Fitting a nanobody to nicotinamide-nucleotide amidase

How does a binder grip a surface that mixes oily rings, exposed backbone and acidic side chains? This site on nicotinamide-nucleotide amidase from Pedobacter has all three, spread across a strand, a loop and neighbouring helical surface. The binder is a nanobody, numbered sequentially along its chain, as is the target. Every structure and binding outcome here comes from computation, and none has been measured.

Target sequence: MIDHAGEFLKGGIACYDAQLKEDLLQVDHALIKTYTPESMEVTRAISIGLSKLIPADIHIGITGLTAPGGSETKEKPVGTVFIYATNKGALAFSERFNFTGEREEIVSATVEACATLLLDYLHSI

Starting nanobody: QVQLVESGGGLVQAGGSLRLSCAASGSISGEGPMGWYRQAPGKQRELVAAIFSRGVKTYADSVKGRFTLSRDNAKNTVYLQMNSLKPEDTAVYYCNVLSLRRYWGQGTQVTVSS

Predicted starting complex, target first:
Amino acid sequence: MIDHAGEFLKGGIACYDAQLKEDLLQVDHALIKTYTPESMEVTRAISIGLSKLIPADIHIGITGLTAPGGSETKEKPVGTVFIYATNKGALAFSERFNFTGEREEIVSATVEACATLLLDYLHSI
Amino acid sequence: QVQLVESGGGLVQAGGSLRLSCAASGSISGEGPMGWYRQAPGKQRELVAAIFSRGVKTYADSVKGRFTLSRDNAKNTVYLQMNSLKPEDTAVYYCNVLSLRRYWGQGTQVTVSS
């Protein structure tokens, strides 16, 4: 039980299956076909789609390749992670990371990176 | 408050190597990710490499395979080994803790001649 979580964290949605990005977050199918499910363009669309489901000031989209068998390429290898956040619809921060390590390490670093980027953004406003 | 001291820059011919050091001091328990940024004249500062609290590293595509980041946890010091240097690596290199990005030191100049 996390005290005071409801005062700043409104919720979240896990869309592991790429189809859920379209069905729940209304990400355009053509966008996913053009850029793949793991891309900055789709990550931005996720942030915007989330804003329509969960009222909040800040919405953060995250996509990434934490294990083989996805859309990895030489230019987007396993370890590639995209983070895109909006504040009331405007860009707050976005970053691409090329993490080393195994799946669990990549996931852990992604969470740390997201928290770090958010903290830095909040200090800037 | 955390203070960061960069060192190790210099002039080197293309194909050469340099090793940068970043020592952190002050109150740094619970430290965030530490890393190196660079800024060439007229360009925006960019992340070069960073190491996260569990040792996971990230590298910019332009330096992957040539630069190696390492950390000495006992000294709170991060090293950037830069091999196979290219003229486009010429920049001022800055060390920072990612959560403190708005407070930048003077950096260390790296100049790679062709």
């Amino acid at each position: 039980m996390i005290d005071h979580a409801g005062e700043f964290l409104k919720g979240g949605i896990a869309c592991y299956d790429a189809q859920l990005k379209e069905d729940l977050l209304q990400v355009d199918h053509a966008l996913i076909k053009t850029y793949t499910p793991e891309s900055m363009e789709v990550t931005r669309a996720i942030s915007i789609g989330l804003s329509k489901l969960i009222p909040a000031d800040i919405h953060i989209g995250i996509t990434g390749l934490t294990a083989p068998g996805g859309s990895e390429t030489k230019e987007k290898p396993v370890g590639t992670v995209f983070i895109y956040a909006t504040n009331k619809g405007a860009l707050a921060f976005s970053e691409r990371f090329n993490f080393t390590g195994e799946r669990e390490e990549i996931v852990s670093a992604t969470v740390e990176a997201c928290a770090t980027l958010l903290l830095d953004y909040l200090h800037s406003i | 408050q955390v203070q960061l001291v960069e060192s190790g820059g210099g002039l080197v011919q293309a194909g050469g190597s340099l090793r940068l050091s970043c020592a952190a001091s002050g109150s740094i328990s619970g430290e965030g990710p530490m890393g190196w940024y660079r800024q060439a004249p007229g360009k925006q500062r960019e992340l070069v490499a960073a190491i996260f609290s569990r040792g996971v590293k990230t590298y910019a595509d332009s330096v992957k395979g040539r630069f190696t980041l390492s950390r000495d946890n006992a000294k709170n010091t991060v090293y950037l080994q830069m091999n196979s240097l290219k003229p486009e690596d010429t920049a001022v290199y800055y060390c920072n803790v990612l959560s403190l990005r708005r407070y930048w030191g003077q950096g260390t100049q790296v100049t790679v001649s062709s």

At the start, the binder's CDR2 loop lies against target Phe97 to Thr100 and reaches the helix around target Glu112. CDR1 also touches that helix, and CDR3 sits farther along it, near target Asp120. Each trial makes substitutions in the current lead, the best design so far, which is initially the starting nanobody.

Trial 1. Does F52R/S99A/R102K send binding up or down, or leave it flat? Prediction: down, by a wide margin.

The variant finds no reliable pose. In the lead, binder Phe52 in CDR2 nestles among target Phe97, Phe99, Glu112 and Ala113, and a charged arginine probably suits this largely oily patch poorly. The two CDR3 substitutions, near target His123, may also contribute.

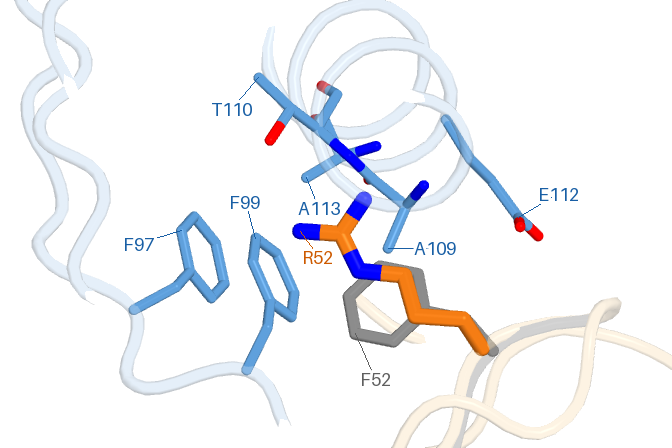
F52R laid onto the earlier pose near target Phe97, Phe99 and Glu112, with the old side chain gray, the new one orange and target residues blue. Dashes in these pictures mark polar contacts in a single prediction; the text follows the consensus of the predictions, so the two can differ.

Trial 2. Does K57P/L98Q/S99D outperform the current lead? Prediction: no, it underperforms badly.

No dependable pose emerges. Binder Lys57 makes a main-chain hydrogen bond with target Thr100, and proline has no amide hydrogen to donate. In CDR3, Asp99 could also bring a negative charge close to target Asp120.

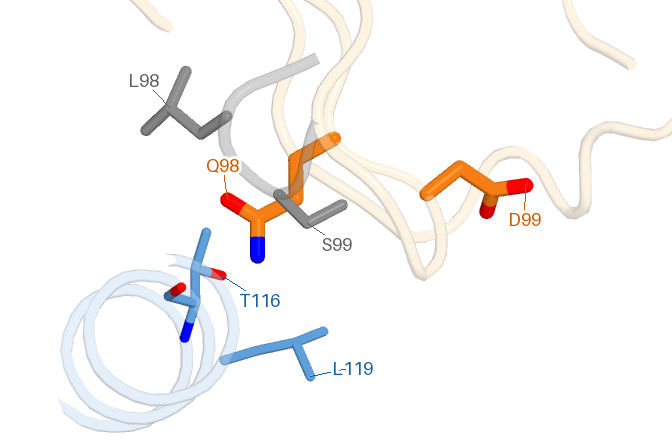
L98Q/S99D laid onto the earlier pose, with target Thr116 and Leu119.

Trial 3. Is binding diminished by S53G/Y59R/R102H? Prediction: yes, it is diminished.

Binder Ser53 hydrogen-bonds to target Glu112 through both backbone and hydroxyl, and glycine lacks the hydroxyl. The other substitutions alter binder residues that meet target Asn98 and His123. With the pose uncertain, the cause remains open.

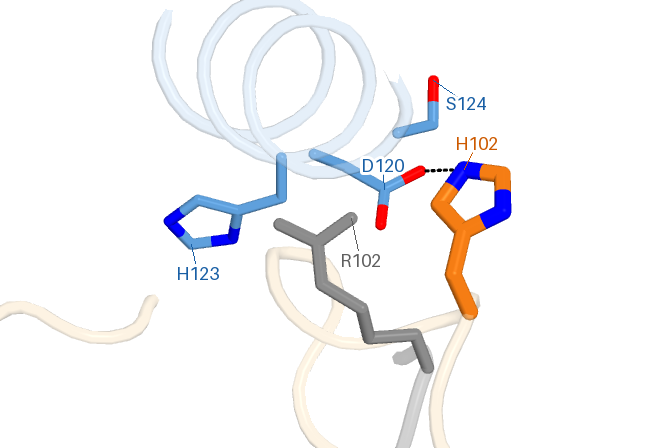
R102H with target Asp120, His123 and Ser124.

Trial 4. After T58I/R101S, how does the binder compare with the current lead? Prediction: it binds far worse.

Binder Thr58 rests on target Phe97 and Phe99 and hydrogen-bonds to the backbone of target Asn98. Isoleucine is larger and has no hydroxyl, while serine at 101 cannot reproduce the arginine's salt bridges to target Glu95 and Asp120. Either could matter, and the model cannot place this variant with confidence.

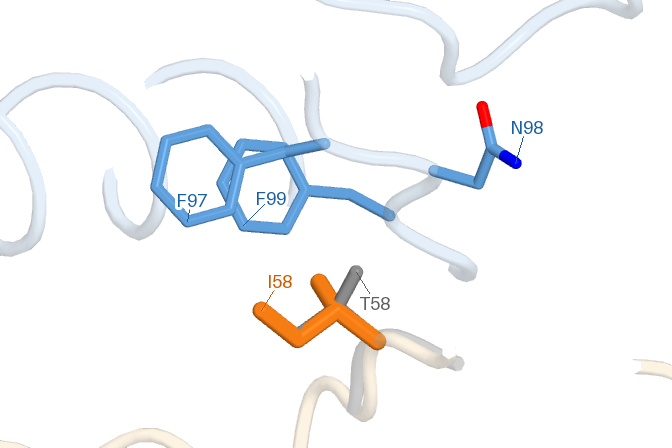
T58I with target Phe97, Asn98 and Phe99.

Trial 5. Does G32H/P33R/R102Q make the binder bind better? Prediction: no, it binds much worse.

Binder Pro33 in CDR1 lies against target Glu112 and Thr116, while Gly32 only grazes the glutamate. Larger side chains may crowd the helix, and the arginine that meets target His123 is replaced too. No convincing pose is available to test either idea.

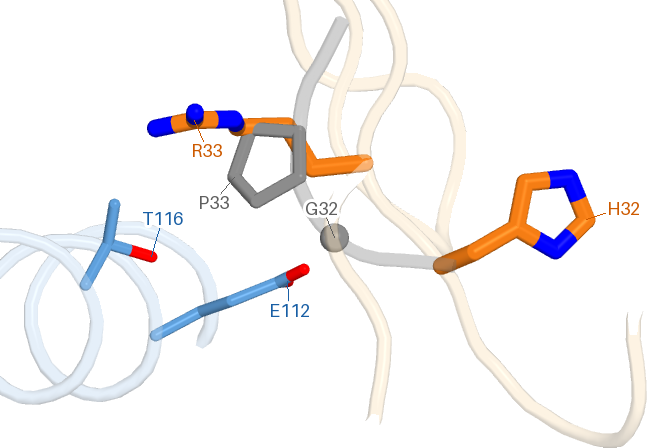
P33R/G32H with target Glu112 and Thr116.

Trial 6. Up, down or flat: what does P33E/S99T do to binding? Prediction: sharply down.

Glutamate at binder position 33 would sit near target Glu112, inviting repulsion, although the pose is again unresolved. Both charges have now fared badly here, which suggests that proline's compact shape matters. Neither was tried alone, and Thr99 in CDR3 may share the cost.

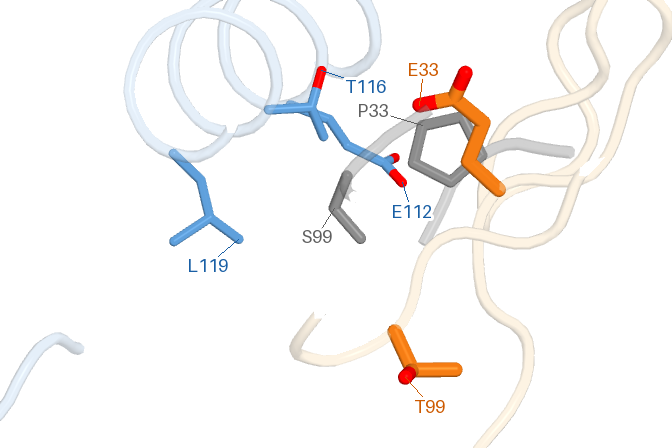
P33E/S99T with target Glu112, Thr116 and Leu119.

Trial 7. Does L98N/S99W outperform the current lead? Prediction: no, it underperforms.

Binder Asn98 brushes target Thr116 and Asp120, as the leucine did. Ser99 lightly touched those two plus target Leu119 and His123, whereas Trp99 grazes only Thr116. The large ring apparently finds no pocket to fill.

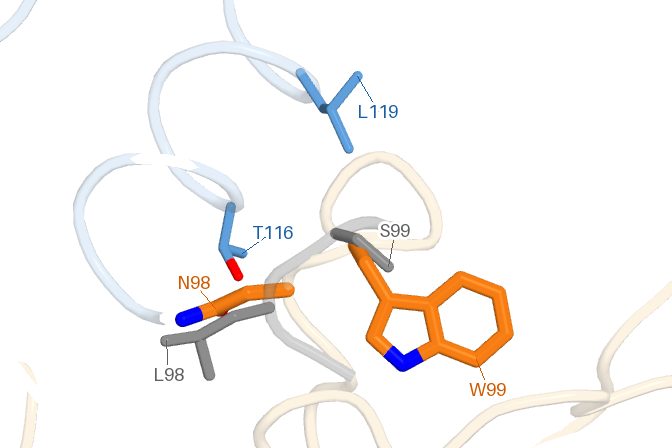
S99W/L98N with target Thr116 and Leu119.

Trial 8. Is binding diminished by Y59F/L98V? Prediction: no, it is enhanced, and this variant becomes the current lead.

Binder Phe59 keeps the hydrogen bond to target Asn98, which uses the binder's backbone and needs no tyrosine hydroxyl. In CDR3, Val98 settles against target Thr116, which leucine only brushed. That closer nonpolar fit may explain the gain, though the substitutions are not separated.

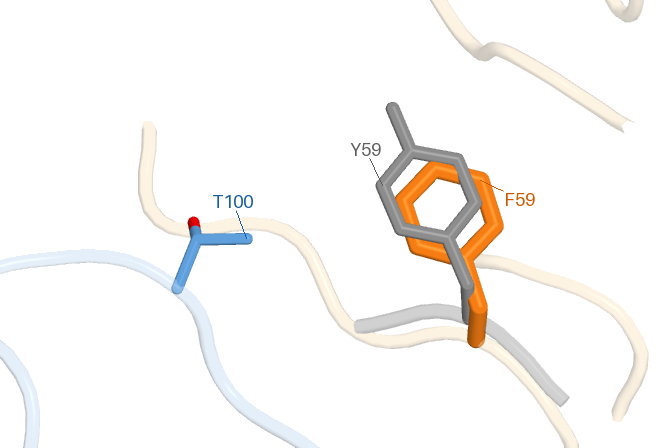
Y59F with target Thr100.

Trial 9. After G32N/T58S/F59H, how does the binder compare with the current lead? Prediction: it binds better, so all three substitutions carry forward.

Binder Ser58 keeps threonine's contacts with target Phe97, Phe99 and the Asn98 backbone, so the methyl group seems dispensable. Binder His59 retains its backbone bond, and Asn32 has no lasting contact. Framework Leu47 gains a contact with target Glu95, while binder Lys57 loses one of its bonds to target Thr100. These small shifts do not clearly explain the gain.

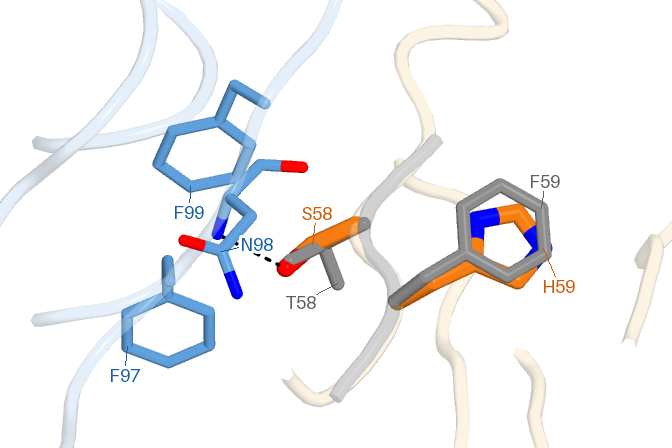
T58S/F59H with target Phe97, Asn98 and Phe99.

Trial 10. Does F52I/S53N/S58T make the binder bind better? Prediction: no, it binds far worse.

The variant has no trustworthy pose. Threonine served at binder position 58 in earlier leads, so suspicion falls on the others. Isoleucine lacks the flat ring that meets target Phe97 and Phe99, and asparagine may not match serine's geometry at target Glu112.

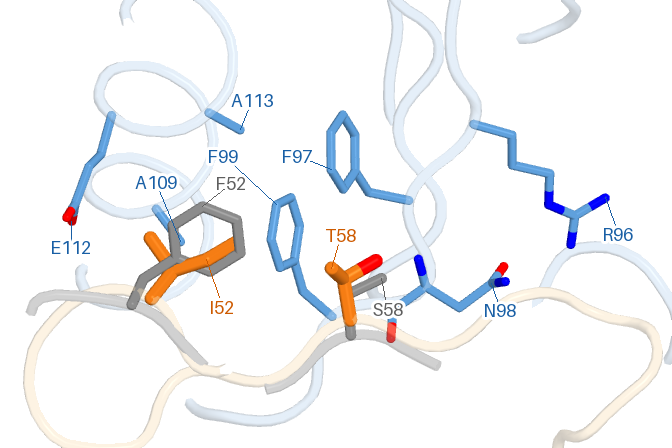
F52I/S58T laid onto the earlier pose, with target Phe97, Phe99, Glu112 and Ala113.

Trial 11. Does H59Y/R101S move binding up or down, or leave it flat? Prediction: a long way down.

Binder Tyr59 preserves the backbone bond to target Asn98. By this stage binder Arg101 leans on target His123, but its serine replacement makes no stable contact, and neighbouring Arg102 stops packing against target Asp120. A loosened CDR3 is the likely explanation.

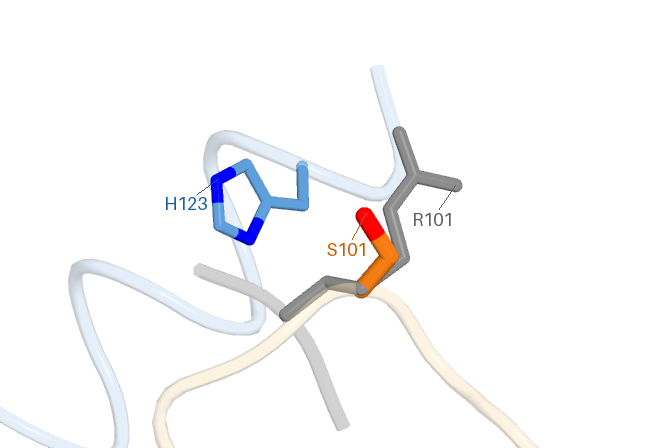
R101S near target His123, with the old binder laid onto the new pose.

Trial 12. Does V98M/R101S outperform the current lead? Prediction: yes, it outperforms and takes over as the current lead.

Binder Met98 reaches target Phe97, whereas valine rested on target Thr116. Binder Ser101 now hydrogen-bonds to target Asp120 through backbone and side chain, while Arg102 gives up its salt bridge to that aspartate. Binder Ser99 gains contact with target Leu119 and a main-chain bond with Asp120, and Pro33 picks up target Thr116.

R101S also appeared in two much poorer variants, so its value seems to depend on context. The long, flexible methionine may reseat CDR3 so that the short serine can reach its partner.

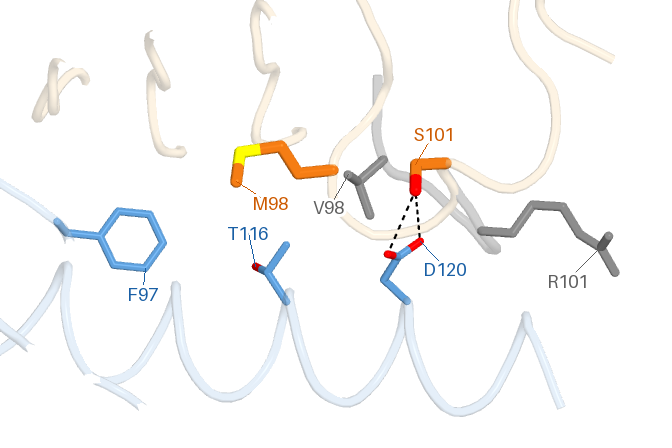
V98M/R101S near target Phe97, Thr116 and Asp120, with the old binder laid onto the new pose.

Trial 13. Is binding diminished by G30S/N32D/R54K? Prediction: no, it is about the same, and the lead stands.

Binder positions 30 and 32 make no persistent contact before or after. Lys54 trades the arginine's hydrogen bond to target Ser108 for glancing contacts with Ser108 and Glu112, suggesting that this bond contributes little.

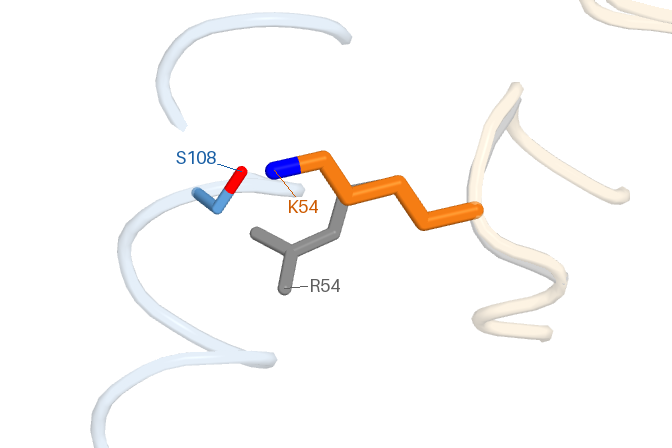
R54K with target Ser108.

Trial 14. After N32D/V56A, how does the binder compare with the current lead? Prediction: it binds comparably, and the lead is kept.

Binder Val56 covers target Phe99, Glu105 and Ala109, while alanine only skims Phe99 and Ala109. Binder Pro33 loses contact with target Glu112 and Lys57 loses its main-chain bond to target Thr100, though Ser58 gains packing against target Asn98. Binder Asp32 stays uninvolved. The contacts do not explain why these losses cost so little.

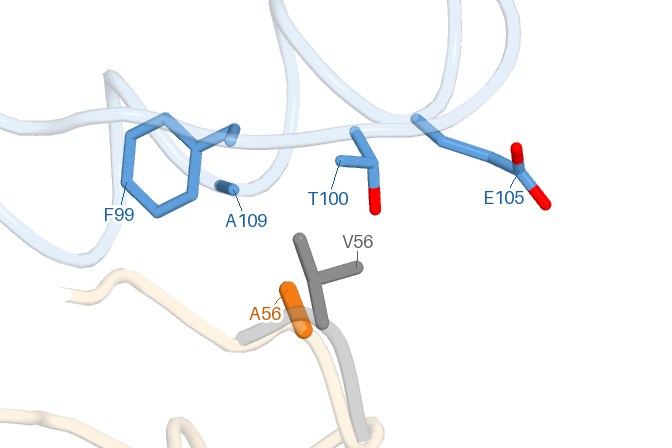
V56A with target Phe99, Thr100, Glu105 and Ala109.

Trial 15. Does N32D/R54K make the binder bind better? Prediction: no, binding stays about the same, so neither is adopted.

Binder Asp32 still has no steady partner, and Lys54 just grazes target Glu112. This is trial 13 without G30S, so that substitution appears to make little difference.

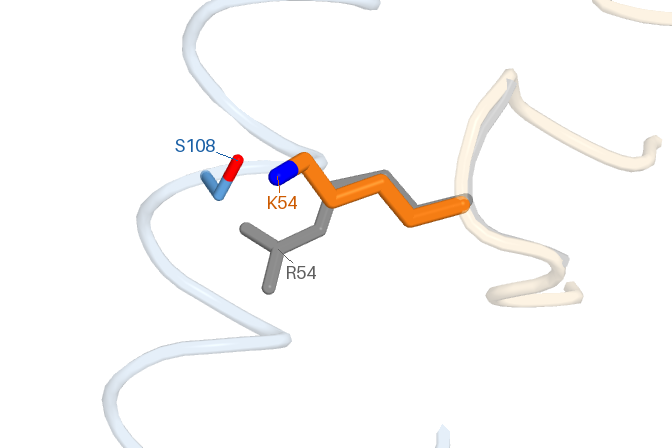
R54K beside target Ser108.

Trial 16. Up, down or flat: where does R54V/V56D/L100Y take binding? Prediction: steeply down.

No credible pose is found. Binder position 56 tolerates alanine, but aspartate would put a negative charge against target Phe99 and near Glu105. Valine at binder position 54 also removes a positive charge near the acidic helix, and Tyr100 enlarges the leucine that lies on target His123.

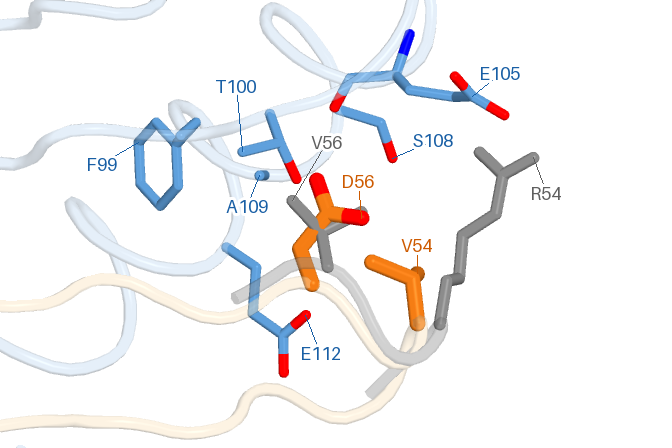
V56D/R54V with target Phe99, Glu105, Ser108 and Glu112.

Trial 17. Does P33S/S58N outperform the current lead? Prediction: no, it falls far short.

Serine removes the binder's proline ring from target Glu112 and Thr116. Asparagine at binder position 58 may fit poorly beside target Phe97 and Phe99, where only serine and threonine have featured in a lead. The pose is too uncertain to apportion the loss.

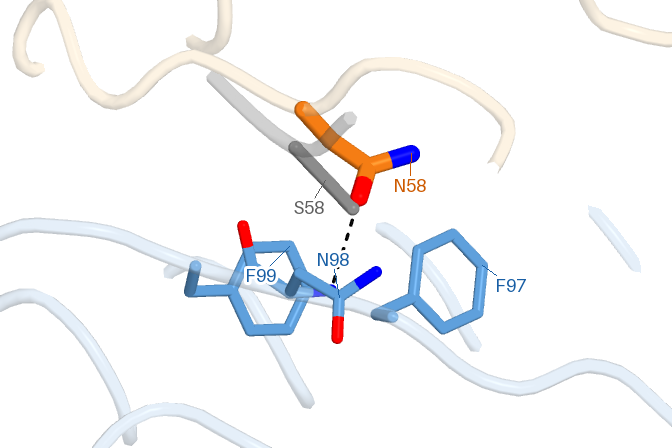
S58N with target Phe97, Asn98 and Phe99.

Trial 18. Is binding diminished by F52L/S53R/S101A? Prediction: yes, greatly.

Binder Leu52 adds target Ala109 but loses target Phe97. Binder Arg53 and Ala101 keep their backbone bonds to target Glu112 and Asp120, respectively, but the serines' side-chain bonds disappear. Binder Pro33 and Lys57 also lose contacts, while Arg102 gains one with target His123. The losses probably add up.

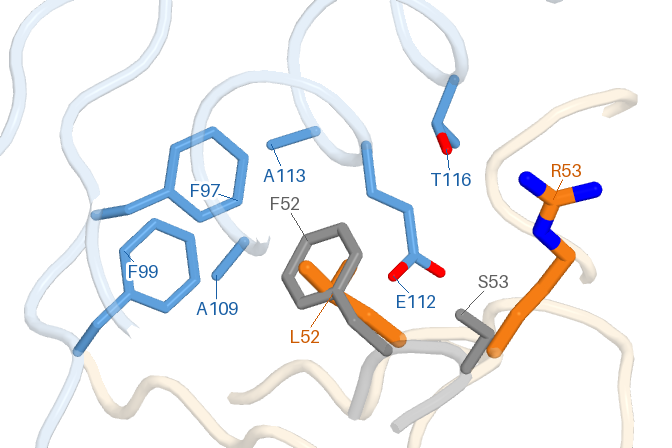
F52L/S53R with target Phe97, Phe99, Ala109 and Glu112.

Trial 19. After E31D/H59Y, how does the binder compare with the current lead? Prediction: it binds comparably and does not replace the lead.

Binder Asp31 loses the glutamate's faint touch on target Glu112, and Tyr59 keeps the backbone bond to target Asn98. Binder Lys57 regains a bond to target Thr100, while Leu47 slips off target Phe97. Tolerance of tyrosine here suggests that R101S drove the loss in trial 11.

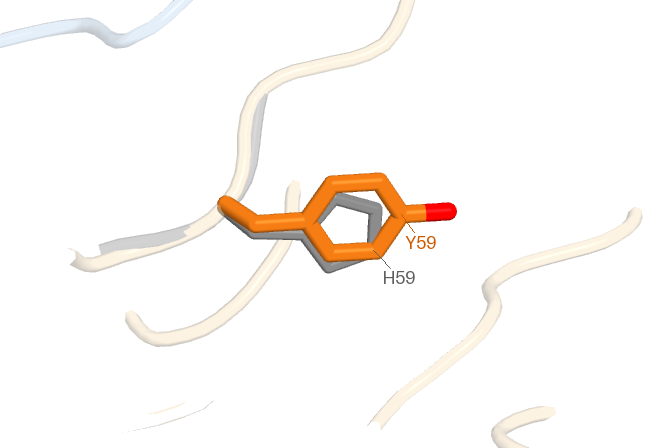
A close-up of H59Y.

The best design is the lead from trial 12, which carries G32N/T58S/Y59H/L98M/R101S relative to the start. It is predicted to bind far better than the starting nanobody, with a confidently modelled interface.

Final nanobody: QVQLVESGGGLVQAGGSLRLSCAASGSISGENPMGWYRQAPGKQRELVAAIFSRGVKSHADSVKGRFTLSRDNAKNTVYLQMNSLKPEDTAVYYCNVMSLSRYWGQGTQVTVSS

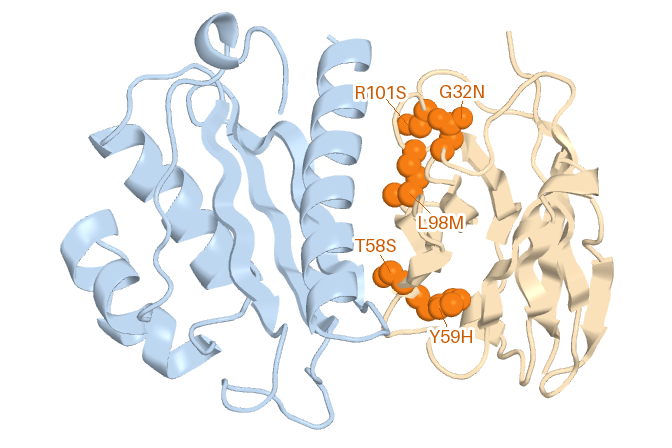
The whole final complex, with the target pale blue, the binder pale orange and side chains that differ from the start shown as orange spheres.

What does this target want from a binder? The predictions favor a CDR2 that puts the aromatic Phe52 against target Phe97 and Phe99, with small hydroxyl side chains nearby: Ser53 for target Glu112, and serine or threonine at 58 for the backbone of target Asn98. They favor a compact proline at binder position 33 and a small nonpolar residue at 56. Binder positions 57 and 59 bond through their backbone, and 59 accepts histidine, phenylalanine or tyrosine. Positions 30 to 32 tolerate modest changes, and 54 takes arginine or lysine.

In CDR3, the predictions favor Met98 reaching target Phe97 together with Ser101 bonding to target Asp120, while Ser99 and Leu100 meet target Leu119 and His123. They disfavor charges at binder positions 33, 52 and 56, proline at 57, bulk at 53, 58 or 99, and Ser101 without Met98. Because every trial combines substitutions, these preferences for individual positions remain inferences.